Mutations in a minibinder against the MIP18 family-like domain-containing protein

The target was the MIP18 family-like domain-containing protein.

Target sequence: MDTSEIEAEVIEVLRTCYDPEIPVNIYDLGLIYEVKVEPSGLARVVMTLTSPHCPAAAELPAGVEMKVRCVPGVADAQVEVVWDPPWDPSKLSEAAKLQLGFL

Starting binder sequence: SDEEDEEVEKVLRRIELRRKRKLSRRQKRRMRRKMRNRRDRRRFVRAHRRTRRQWRREAARNAPGDLHLQIVIAYRYQKRFVNWVARNFIQ

A model of the two together, with the target as the first chain:
């Protein structure tokens, strides 16, 4: 399996990860800024959170890391939380905007 | 109007997304038939406008500058509106 196929599987796993208060997966919420799988099998995920004050902020990235590590072809996973650029509603996918009523 | 018809199609799509299941042709026809009725169309439009006004007012009051909480509030009101439409226009 090449790294592009592994990256696609990582993205599918991210679609199973949810914000604790918004029933939309974190990929459709626009929280994922980068997904990269290195030839070594290291998966790097750069993500943000909708608020640095969210009580679940520490738990969501750890859960993402655990799930990504379980993807076949992933030898290790690193999840980095960044705050720049800050998240805003324009990052919602079209499907998420429709589901939440922003369309 | 064309705008109101577009909003009806968006609401039907939202119901399908919540249920993770497509609506039948018969269910969609029932919704469209009710929207041709002036009283039912007026009920839908008023409820839609009230929902948007209510969540915006609550978000401004209770979540100024908190985008996450604003989305949680918006979702809560939209869920309630979509359920009301399903009960009154589909079922």
């Amino acid at each position: 399996m090449d790294t592009s196929e592994i990256e696609a599987e990582v993205i599918e796993v991210l679609r199973t990860c949810y914000d604790p208060e918004i029933p939309v997966n974190i990929y459709d919420l626009g929280l994922i800024y980068e997904v990269k799988v290195e030839p070594s099998g290291l998966a790097r995920v750069v993500m943000t959170l909708t608020s640095p004050h969210c009580p679940a902020a520490a738990e969501l990235p750890a859960g993402v890391e655990m799930k990504v590590r379980c993807v076949p072809g992933v030898a290790d996973a690193q999840v980095e939380v960044v705050w720049d650029p800050p998240w805003d509603p324009s990052k919602l996918s079209e499907a998420a905007k429709l589901q939440l009523g922003f369309l | 109007s064309d705008e109101e018809d577009e909003e009806v199609e968006k609401v039907l799509r939202r119901i399908e997304l919540r249920r993770k299941r497509k609506l039948s042709r018969r269910q969609k026809r029932r919704m469209r038939r009710k929207m041709r009725n002036r009283r039912d169309r007026r009920r839908f439009v008023r409820a839609h406008r009230r929902t948007r006004r209510q969540w915006r007012r609550e978000a401004a009051r209770n979540a100024p500058g908190d985008l996450h909480l604003q989305i949680v509030i918006a979702y809560r009101y939209q869920k309630r509106f979509v359920n009301w439409v399903a009960r009154n226009f589909i079922q």

All structures and binding effects described here came from computation rather than measurement.

Trial 1 made Lys10Tyr in helix 1 of the starting binder, the initial reference. That design had no reliably modelled position on the target, so no contacts could be assigned to Lys10. The mutation counted as a loss for predicted binding. The variant could not be placed reliably either, leaving the decline unexplained.

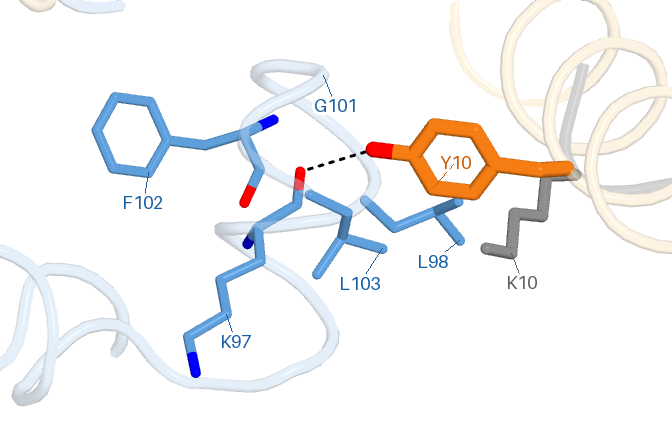
Lys10Tyr near target Lys97, Leu98 and Leu103, with the old side chain in gray, the new one in orange and target residues in blue. Only one of the repeated predictions is pictured each time, with dashes for its possible hydrogen bonds; the discussion ignores those that don't recur across predictions.

Trial 2 made Arg18Val in helix 1, where the arginine likewise had no assignable contacts. For this variant, predicted binding was far higher, and it became the reference. The binder now took up a defined position, with Val18 against target Gln99. A compact, uncharged side chain may have fitted beside the glutamine more readily than a long, charged one.

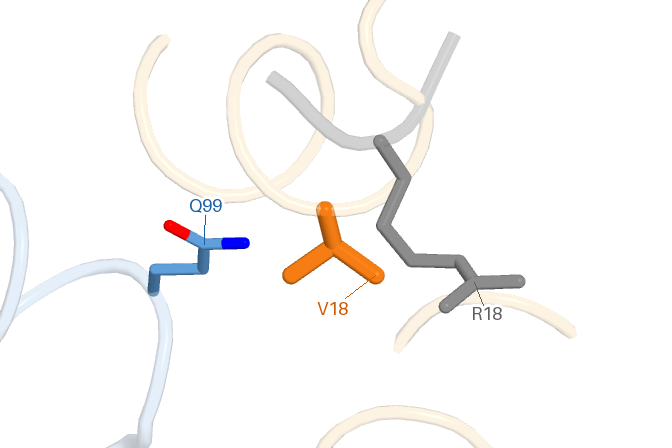
Arg18Val beside target Gln99.

Trial 3 made Ile71Glu in helix 4, where the isoleucine nestled among target Ile22, Trp87, Leu100 and Phe102. The substitution sharply reduced predicted affinity. No dependable complex remained, probably because a carboxylate is costly to bury among nonpolar side chains.

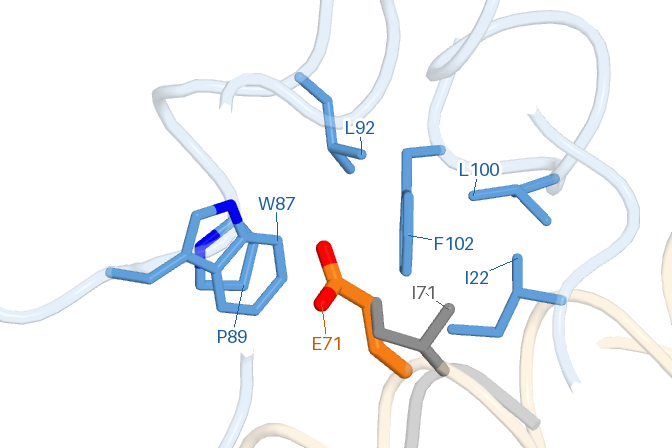
Ile71Glu overlaid on the reference pose, among target Ile22, Trp87, Leu100 and Phe102.

Trial 4 made Arg13Ser in helix 1, replacing an arginine that lay against Leu98 in a target helix. The variant's modelled affinity appeared lower than that of the reference. Ser13 only grazed Leu98, and binder Lys10 lost its contact with the same residue. Serine was probably too short to replace the hydrocarbon stretch of the arginine.

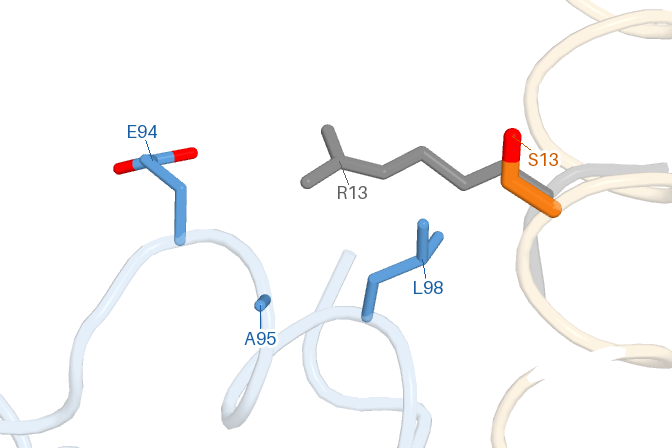
Arg13Ser near target Glu94, Ala95 and Leu98.

Trial 5 made Arg13Ala, replacing the same neighbor of target Leu98. The effect was to reduce predicted binding. Like serine, alanine scarcely reached the leucine. Since a polar and a nonpolar small residue both fell short, side-chain length seemed to matter here.

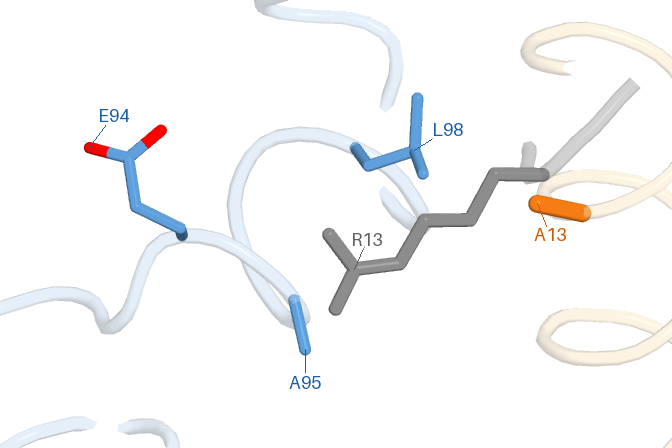
Arg13Ala near target Glu94, Ala95 and Leu98.

Trial 6 made Tyr75Phe in helix 4, where the tyrosine rested on target Pro23 and Leu100. The mutation rated as neutral for predicted binding and was not carried forward. Phe75 kept both contacts, suggesting that the ring did the work and the hydroxyl added little.

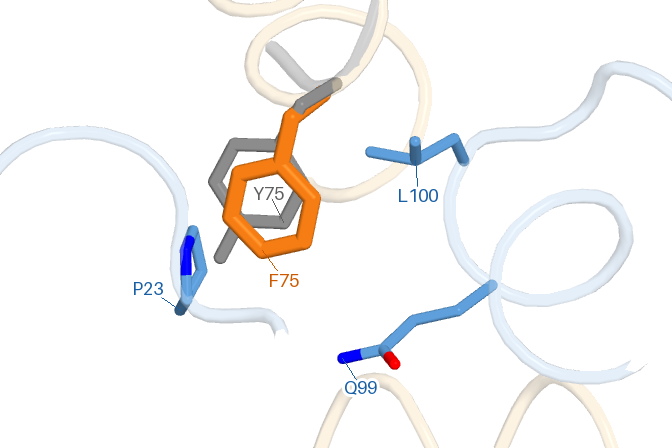
Tyr75Phe with target Pro23, Gln99 and Leu100.

Trial 7 made Leu17Gly in helix 1, removing a side chain that contacted Ala95, Leu98 and Gln99 on the target helix. For this variant, computed binding was far lower. The binder no longer had a well-defined placement. Glycine offers almost no packing surface and tends to destabilize helices, and either property could have contributed.

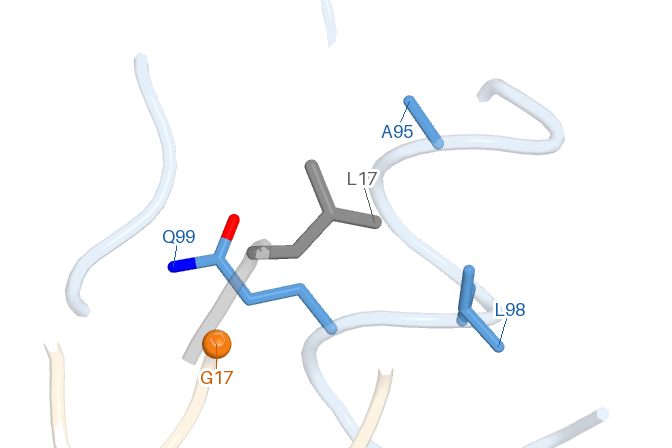
Leu17Gly with target Ala95, Leu98 and Gln99.

Trial 8 made Arg13Tyr/Arg14Tyr in helix 1. Arg13 had leaned on target Leu98, while Arg14 had hydrogen-bonded to the backbone of target Leu98 and Leu103. The double substitution greatly reduced predicted affinity. The complex could not be modelled with confidence. Two bulky rings may have crowded the interface, but their separate effects were unresolved.

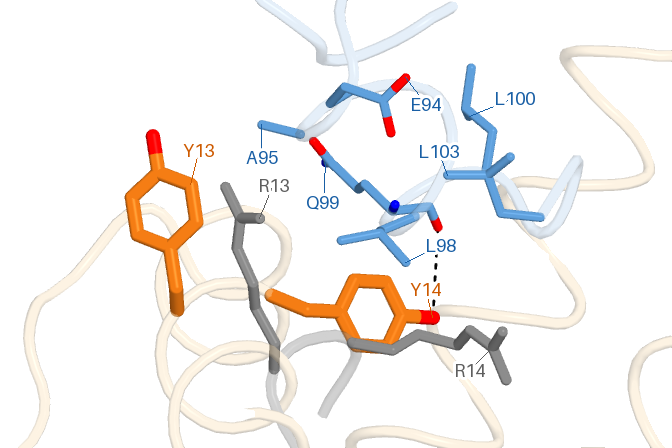
Arg13Tyr/Arg14Tyr near target Ala95, Leu98, Gln99 and Leu103.

Trial 9 made Leu67Val in helix 4, where the leucine touched target Pro89. The variant's expected affinity seemed about the same as that of the reference, so leucine was retained. Val67 contacted target Trp87 instead, and one nonpolar contact may have compensated for the other.

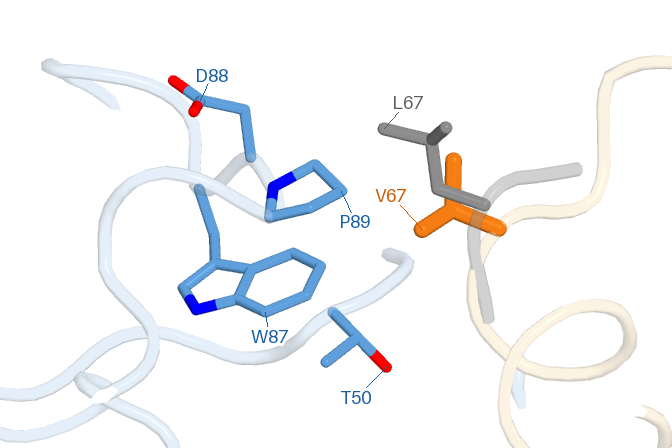
Leu67Val near target Thr50, Trp87 and Pro89.

Trial 10 made Val72Tyr/Gln78Leu in helix 4. Val72 had only brushed target Glu21 and Ile22, whereas Gln78 had sat against target Leu100 and Gly101. Together, the mutations cut predicted binding severely. No reliable binding arrangement emerged. The tyrosine may have lacked room, or the glutamine's amide may have been needed near the target backbone, but neither mutation was tested alone.

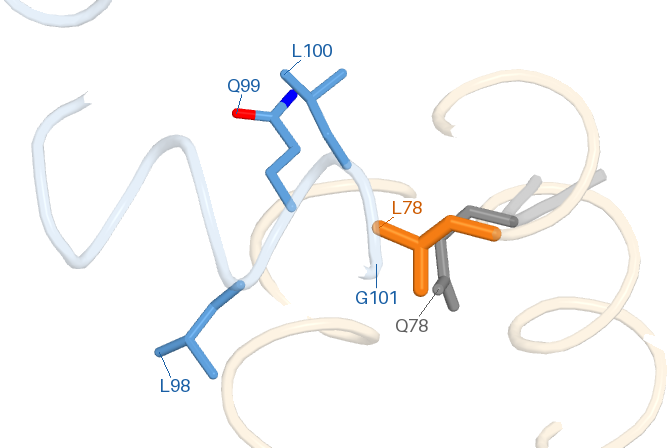
Gln78Leu overlaid on the reference pose, near target Leu98, Leu100 and Gly101.

Trial 11 made Ile71Tyr, again at the position surrounded by target Ile22, Trp87, Leu100 and Phe102. The mutation amounted to a large loss for predicted binding. As with glutamate, the binder's placement became uncertain. The site therefore seemed to select for shape as well as nonpolar character, accepting neither a charge nor a large ring bearing a hydroxyl.

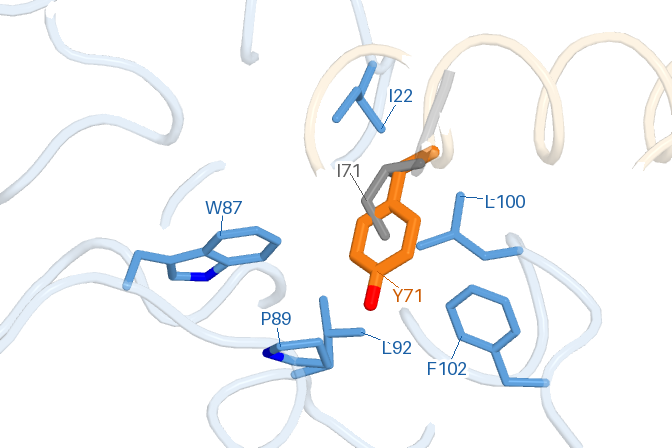
Ile71Tyr among target Ile22, Trp87, Leu100 and Phe102.

Trial 12 made Leu17Phe, replacing the leucine that spanned target Ala95, Leu98 and Gln99. For this variant, modelled binding was lower. Phe17 kept target Gln99 and reached target Pro23 but gave up Ala95 and Leu98, while binder Val18 lost its contact with Gln99. Together with the glycine result, this suggested that a medium-sized aliphatic side chain best matched the target helix.

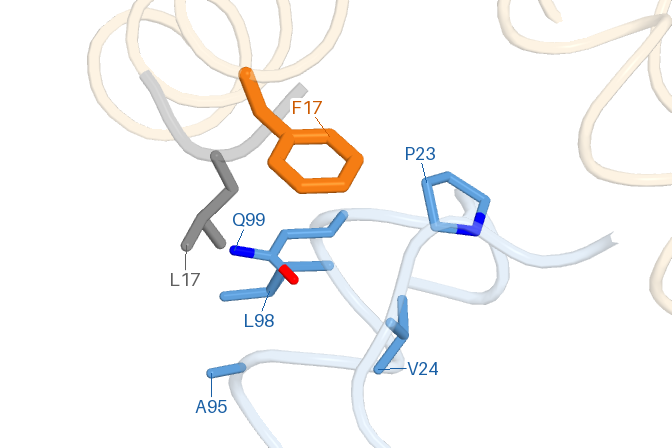
Leu17Phe with target Pro23, Ala95, Leu98 and Gln99.

Trial 13 made Lys20Gln in the loop after helix 1, where the lysine had only marginal contact with target Pro23 and Gln99. The substitution was neutral with respect to predicted affinity and was not kept. Gln20 skimmed the same residues, so the positive charge appeared dispensable.

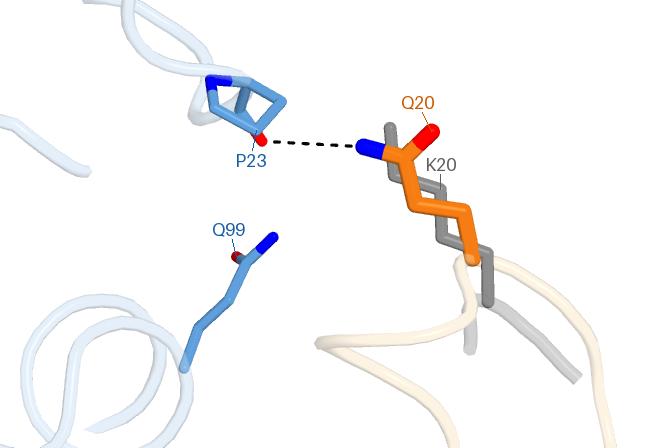
Lys20Gln near target Pro23 and Gln99.

Trial 14 made Lys20Leu, replacing that same lysine at the fringe of target Pro23 and Gln99. The variant's computed affinity appeared lower than that of the reference. Leu20 retained only a glancing contact with Gln99. So small a change did not clearly explain the result, although this loop position may have preferred a flexible polar residue.

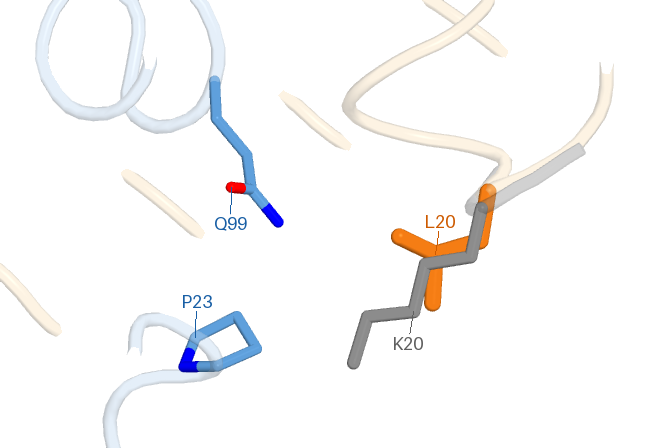
Lys20Leu near target Pro23 and Gln99.

Trial 15 made Arg14Ala in helix 1, replacing the arginine that hydrogen-bonded to the backbone of target Leu98 and Leu103. The effect was to boost predicted binding, and this variant, which also carried Val18, became the reference. Ala14 sat directly against target Leu98. Binder Tyr75 gained a contact with target Gln99, while binder Leu17 lost its contact with Leu98. A small, helix-favoring residue may have allowed a closer fit that outweighed the lost hydrogen bonds.

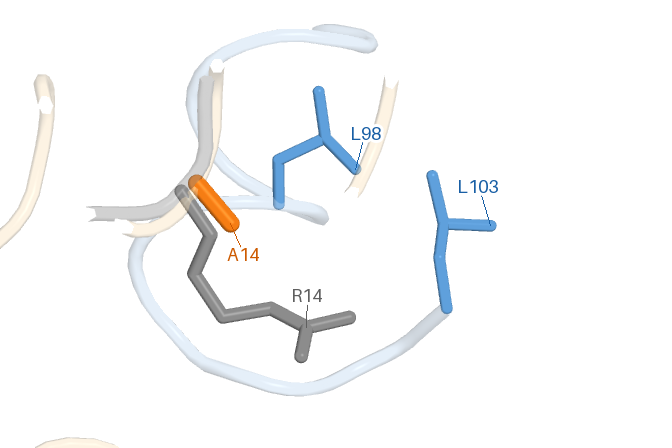
Arg14Ala with target Leu98 and Leu103.

Trial 16 made Glu7Leu/Val18Gln in helix 1. Glu7 had made no consistent contact with the target, and Val18 had rested on target Gln99. The pair rated as neutral for predicted binding and was not adopted. Leu7 just reached target Leu103, and Gln18 had no stable partner. Binder Leu17 regained target Leu98, while binder Tyr75 lost target Gln99. These shifts may have offset one another, and valine itself was apparently not essential at position 18 in this setting.

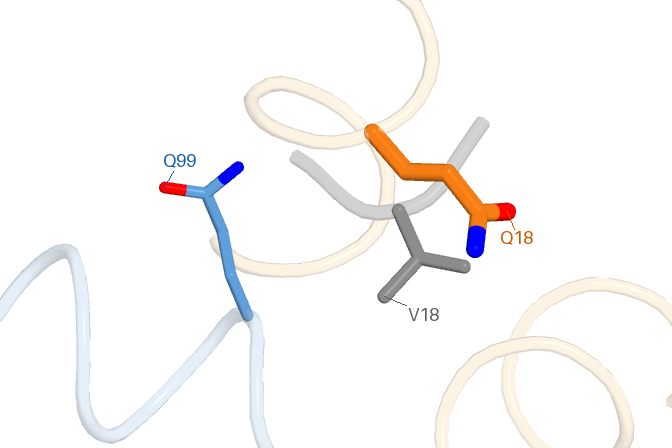
Val18Gln beside target Gln99.

Trial 17 made Glu7Leu/Arg52Gln. Glu7 had no persistent target contact, and Arg52 in helix 3 had touched target Leu103 only lightly. For this pair, predicted binding was higher, and the variant became the reference. Gln52 hydrogen-bonded to the backbone of target Gly101 and lay against target Leu103, whereas Leu7 made no lasting contact. Elsewhere in the binder, His48 gained contact with Leu103, Trp55 formed a hydrogen bond to the Gly101 backbone, and Leu17 recovered target Leu98. The shorter, neutral glutamine may have let helix 3 settle against the end of the target chain, although neither mutation was tested alone to confirm its share.

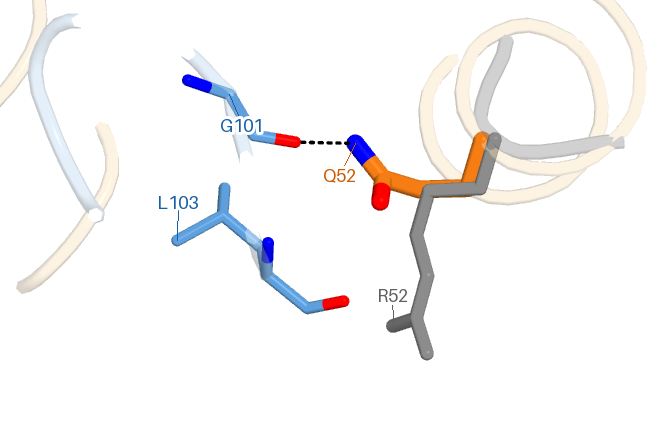
Arg52Gln with target Gly101 and Leu103.

The best design overall carried Glu7Leu/Arg14Ala/Val18 in place of the original arginine, together with Arg52Gln. It was predicted to bind far better than the starting design, and its interface was modelled with confidence.

Final binder sequence: SDEEDELVEKVLRAIELVRKRKLSRRQKRRMRRKMRNRRDRRRFVRAHRRTQRQWRREAARNAPGDLHLQIVIAYRYQKRFVNWVARNFIQ

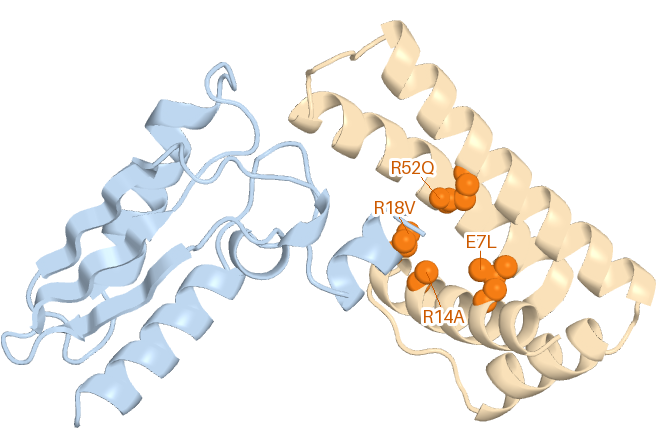
The final complex, with the target in pale blue, the binder in pale orange and the side chains that differ from the start as orange spheres.

Taken together, the predictions favored a binder that engaged the target with three helices. Along helix 1, which covered target Ala95, Leu98 and Gln99, they preferred a long side chain at position 13, alanine at 14, leucine at 17 and an uncharged residue such as valine over arginine at 18. Binder Lys10 also lay against Leu98, and a polar residue suited loop position 20. On helix 3, the favored design offered hydrogen-bond donors to the target's terminal backbone, with binder Gln52 and Trp55 bonding to target Gly101, and binder Arg56 to target Leu103.

On helix 4, the predictions favored isoleucine at position 71, within the nonpolar cluster of target Ile22, Trp87, Leu100 and Phe102. They accepted leucine or valine at 67 and tyrosine or phenylalanine at 75. Binder His68 hydrogen-bonded to target Asp19, and binder Gln78 to the backbone of target Leu98, although neither role was tested in isolation. The predictions disfavored a charge or a bulky polar ring at 71, glycine or phenylalanine at 17, small residues at 13, leucine at 20 and, in the starting design, tyrosine at 10. They also weighed heavily against the pairs Arg13Tyr/Arg14Tyr and Val72Tyr/Gln78Leu.